An antibody Fv against UPF0122 protein GXX14_00660

The target is the UPF0122 protein GXX14_00660 from Eubacteriales.

Target sequence: MENVLKISLLLDFYSQFMTERQYSILDMHYNNDYSLGEIAEYLNISRQGVYDNIKKGKALLNTLEEKLGLAKKYLEQKQKLENILEILNSLNVEKMDAADREKVKHVENEVKSLIDNL

Starting Fv, numbered sequentially along each chain: VH: EVQLVQSGAEVKKPGSSVKVSCKASGYTFYHGAMHWVRQAPGQGLEWIGEINTYFGVAKYNQKFKDRATLTVDKSTSTAYMELSSLRSEDTAVYYCAREKRRYLKGGFDVWGQGTLVTVSS VL: DIQMTQSPSSVSASVGDRVTITCKASQSIDNFLAWYQQKPGKSPKLLIYKASNLQSGVPSRFSDSGSGTDFTLTISSLQPEDFATYFCQQALYSPWTFGGGTKVEIK

All structures and outcomes here are computed predictions, not measurements, and real binding may differ.

The first trial combines VH K100→W and VH L104→I in CDR-H3, and the modelled interface improves greatly. L104 has no settled contact, whereas I104 lies against target L9, D12, F13 and Y74 and hydrogen-bonds to D12 through its backbone. This largely hydrophobic patch plausibly suits a branched aliphatic side chain. Nearby, VH R101 and R102 gain hydrogen bonds to the backbone of target L118 and N31, respectively. Neither lysine nor tryptophan at VH 100 steadily touches the target, but the change could reshape the loop, so neither edit can be credited alone. Both pass into the incumbent, the best design so far.

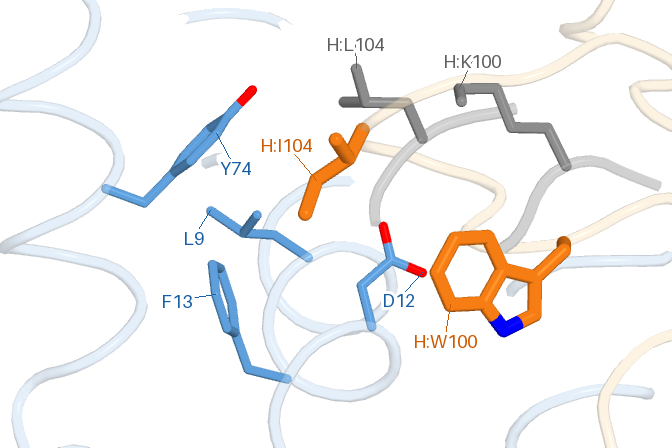
VH L104→I and K100→W near target L9, D12, F13 and Y74, with the old binder laid onto the new pose, old side chains gray, new ones orange and target residues blue. Here and below, any dashes link polar atoms that lie close in one sampled model; a bond that most other predictions lack is treated as absent in the text.

The next trial makes VH Y103→V, and the variant is predicted to bind far worse than the incumbent. The tyrosine rests on target S8 and L9, with its backbone hydrogen-bonded to D12. With valine, the Fv cannot be placed reliably. A short, β-branched side chain may fail to cover the same helical surface.

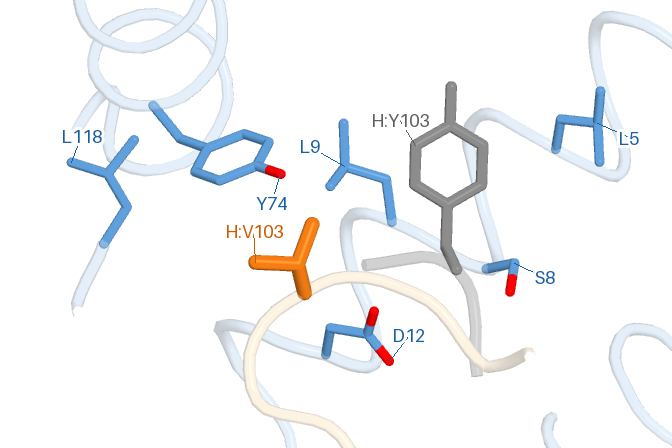
VH Y103→V, laid onto the earlier pose, with target L5, S8, L9, D12, Y74 and L118.

With VH A58→L in CDR-H2, the modelled interface deteriorates sharply. The alanine only grazes target Y34, and the leucine variant yields no dependable arrangement of the complex. So slight a contact does not explain the loss, though added bulk might disturb the neighbouring VH V57 and K59.

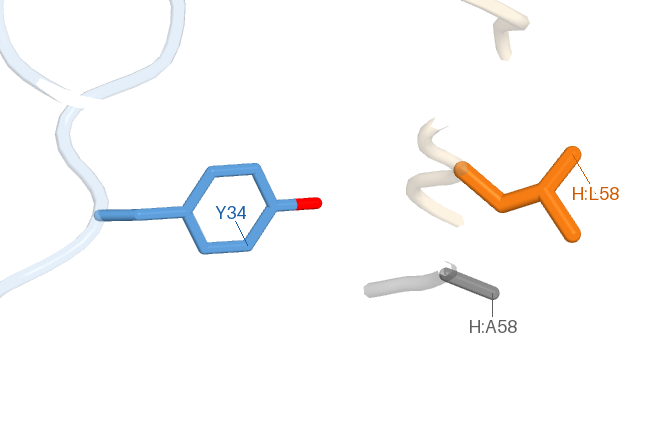
VH A58→L beside target Y34.

VL W96→H, in CDR-L3, also gives much worse predicted binding. The tryptophan merely brushes target N31 and N32, yet with histidine the binding geometry becomes uncertain. This position commonly lies where VH and VL meet, so the large ring may support the shape of the binding site.

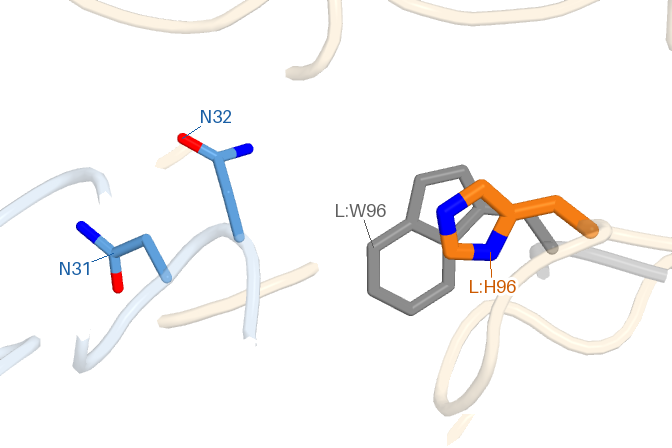
VL W96→H beside target N31 and N32.

The following trial makes VH I104→E, and the modelled interface deteriorates severely. Isoleucine sits among target L9, D12, F13 and Y74, while the glutamate variant has no trustworthy placement. A carboxylate here would probably lose hydration among nonpolar groups and be repelled by target D12.

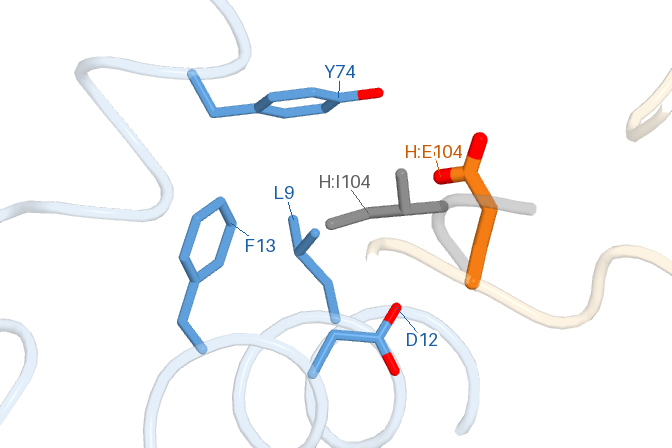
VH I104→E, laid onto the earlier pose, with target L9, D12, F13 and Y74.

After VH Y54→E in CDR-H2, the Fv is predicted to bind far worse. Tyrosine spreads across target E20, R21 and S24, and its replacement leaves the complex poorly defined. Glutamate could in principle pair with target R21, but it offers no broad ring and brings a like charge near target E20.

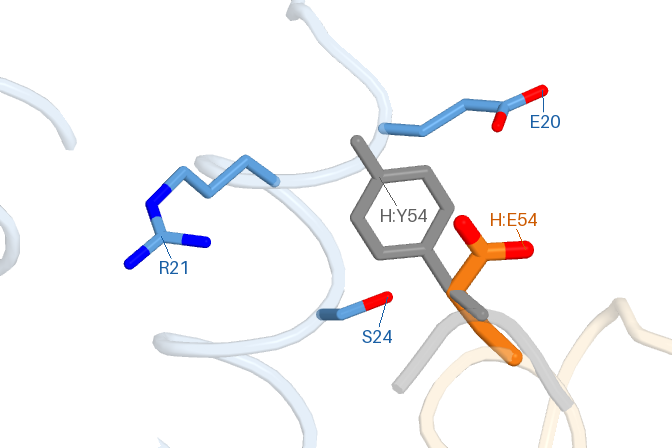
VH Y54→E with target E20, R21 and S24.

VH Y103→F removes just a hydroxyl, and predicted binding falls steeply. No reliable complex emerges, although phenylalanine could seemingly keep the contacts with target S8 and L9 and the backbone bond to D12. Those contacts do not account for the result. Taken with the valine trial, it suggests that a nonpolar side chain, even an aromatic one, is not enough here.

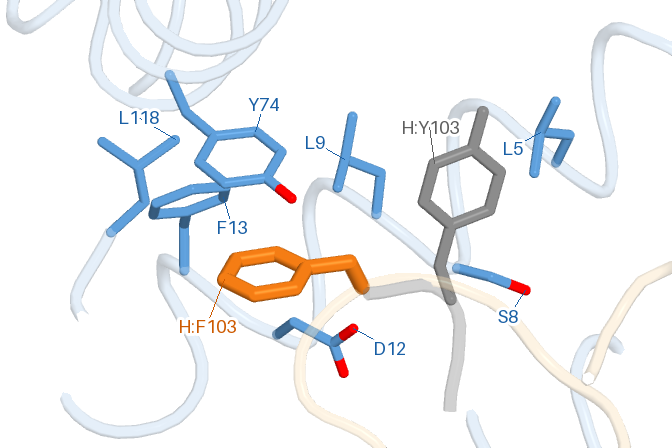
VH Y103→F among target L5, S8, L9, D12, F13, Y74 and L118.

With VH H31→I in CDR-H1, the modelled interface improves. Histidine touches target Q16 and Y23; isoleucine keeps both and adds S15, while VH Y30 also comes against target Y23. A nonpolar side chain may fit beside that aromatic ring better than a polar imidazole does. The edit joins the incumbent.

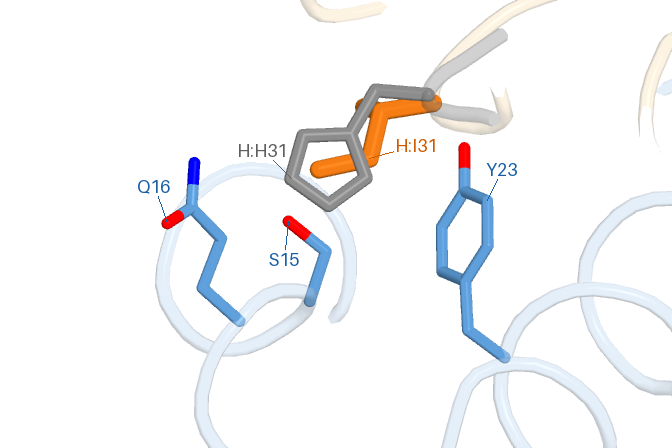
VH H31→I with target S15, Q16 and Y23.

The variant carrying VH N52→L in CDR-H2 is predicted to bind worse. Asparagine contacts target M28, whereas leucine meets target Y23 instead. VH Y103 gains target K6, but VH V57 loses target M28, VH I31 loses target Q16, and VH E50 loses its hydrogen bond to target N32. The leucine appears to shift the surrounding fit, and the incumbent stands.

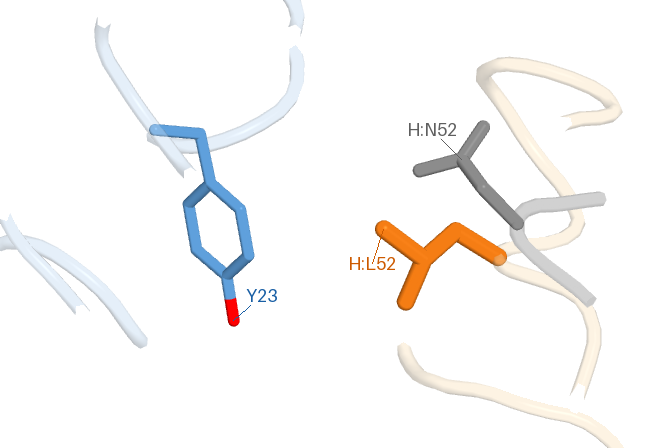
VH N52→L near target Y23, with the old binder laid onto the new pose.

VH E99→I, at the base of CDR-H3, improves the modelled interface. Neither residue is in consistent contact with the target, and the only gain is elsewhere, a hydrogen bond from the backbone of VH K59 to target Y34. The benefit is presumably indirect, perhaps through better support of the loop. This edit is carried forward.

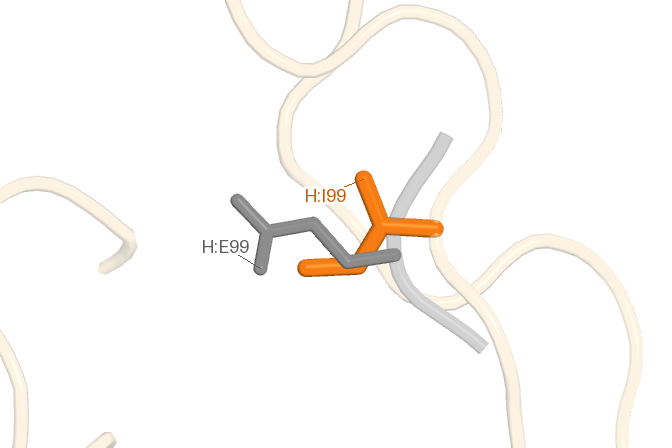
VH E99→I, with no target residue close enough to be drawn.

The next trial pairs VH Y30→F in CDR-H1 with VL Y49→W in the framework, and the modelled interface deteriorates. Phenylalanine retains the contacts with target E20 and Y23. Tryptophan, like the tyrosine it replaces, touches and hydrogen-bonds to target D116, and it also reaches I115. The contacts do not explain the decline, and neither edit can be singled out. Both are dropped.

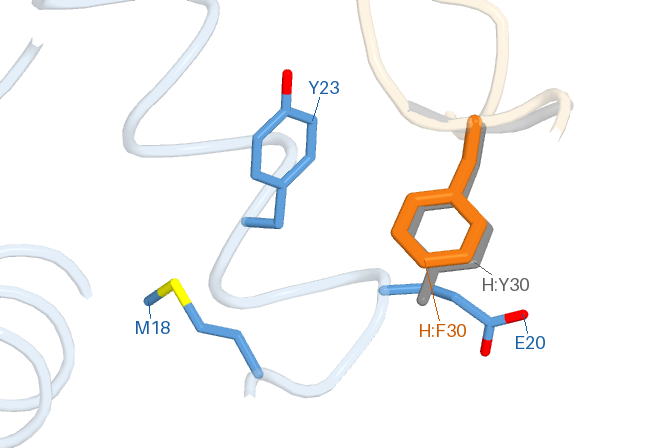
VH Y30→F with target M18, E20 and Y23.

With VH I104→F, the Fv is predicted to bind much worse. Phenylalanine lies on target L5 and S8, giving up isoleucine's place among L9, F13 and Y74 and its backbone bond to D12. VH R102 moves onto target D12 and F13, and VH K105 forms a salt bridge with target D33, but the hydrogen bonds to target L118 and N31 disappear. The ring seems too bulky for the site that isoleucine occupies.

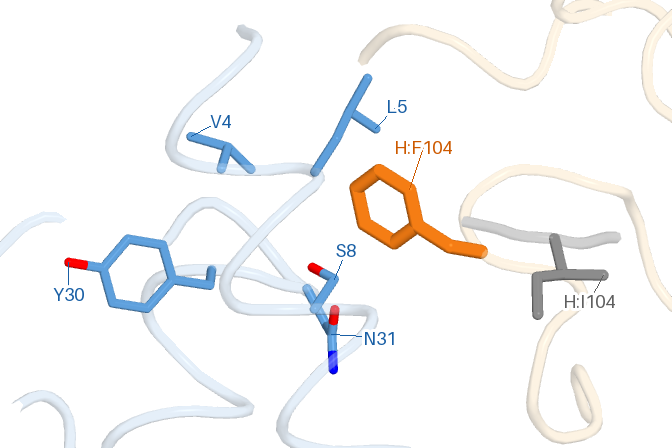
VH I104→F near target V4, L5, S8, Y30 and N31, with the old binder laid onto the new pose.

VH I31→L leaves predicted binding about the same. In the incumbent, isoleucine touches target S15 and Y23; leucine keeps Y23 and trades S15 for Q16. The site apparently accepts either aliphatic shape, and isoleucine stays.

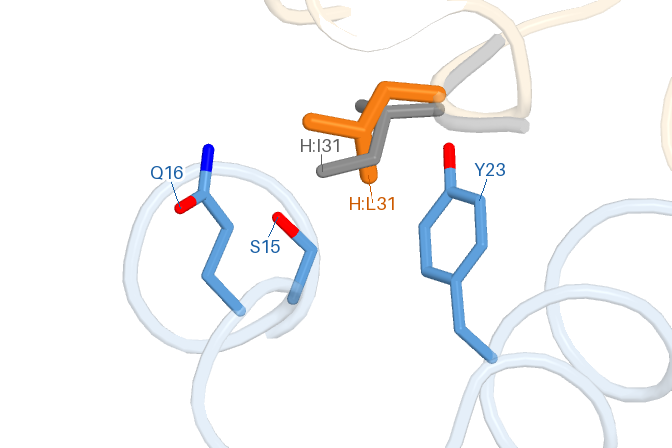
VH I31→L with target S15, Q16 and Y23.

When VH Y30→L and VH A33→T are made together, the modelled interface is about as good as before. Leucine keeps target E20 but loses Y23, and threonine, like alanine, only skims target D27 and N32. VH I31 gains target E20, while hydrogen bonds from VH G32 to target Y23 and from VH K59 to target D33 are lost. These changes may offset one another, and neither edit is kept.

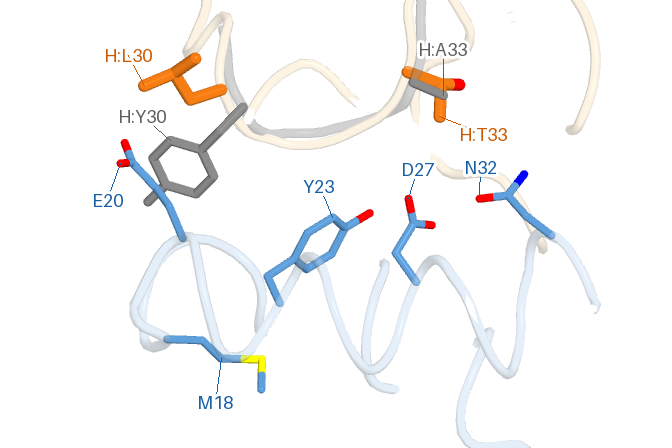
VH Y30→L and A33→T with target M18, E20, Y23, D27 and N32.

The best design overall carries VH H31→I, E99→I, K100→W and L104→I. It has a confidently modelled interface and is predicted to bind far better than the starting Fv.

Final sequence: VH: EVQLVQSGAEVKKPGSSVKVSCKASGYTFYIGAMHWVRQAPGQGLEWIGEINTYFGVAKYNQKFKDRATLTVDKSTSTAYMELSSLRSEDTAVYYCARIWRRYIKGGFDVWGQGTLVTVSS VL: DIQMTQSPSSVSASVGDRVTITCKASQSIDNFLAWYQQKPGKSPKLLIYKASNLQSGVPSRFSDSGSGTDFTLTISSLQPEDFATYFCQQALYSPWTFGGGTKVEIK

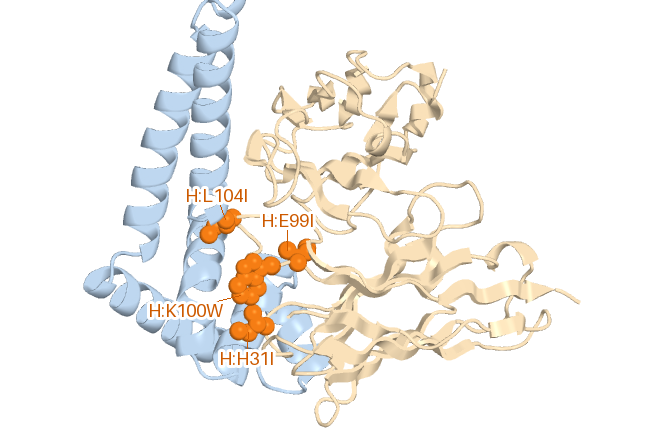
The whole final complex, with the target pale blue, the binder pale orange and side chains that differ from the start as orange spheres.

The predictions favor a CDR-H3 that holds target D12 through the backbone of VH R102, Y103 and I104. At VH 104 they favor isoleucine, tested only alongside VH W100, against target L9, F13 and Y74, and at VH 103 a tyrosine along target L5, S8 and L9. CDR-H2 covers a second surface, with aromatic VH Y54 over target E20, R21 and S24, and VH F55, V57 and the small, polar N52 around target M28. An aliphatic residue suits VH 31, beside target Y23. Polar contacts from VH E50 and K59 around target N32, and from VH K105, VL Y49 and VL S56 to target D116, add to the interface, though none is tested in isolation.

The predictions disfavor glutamate at VH 54 or 104, phenylalanine at VH 103 or 104, valine at VH 103 and leucine at VH 52. Positions with little or no target contact matter too: isoleucine is preferred to glutamate at VH 99, alanine to leucine at VH 58, and tryptophan to histidine at VL 96.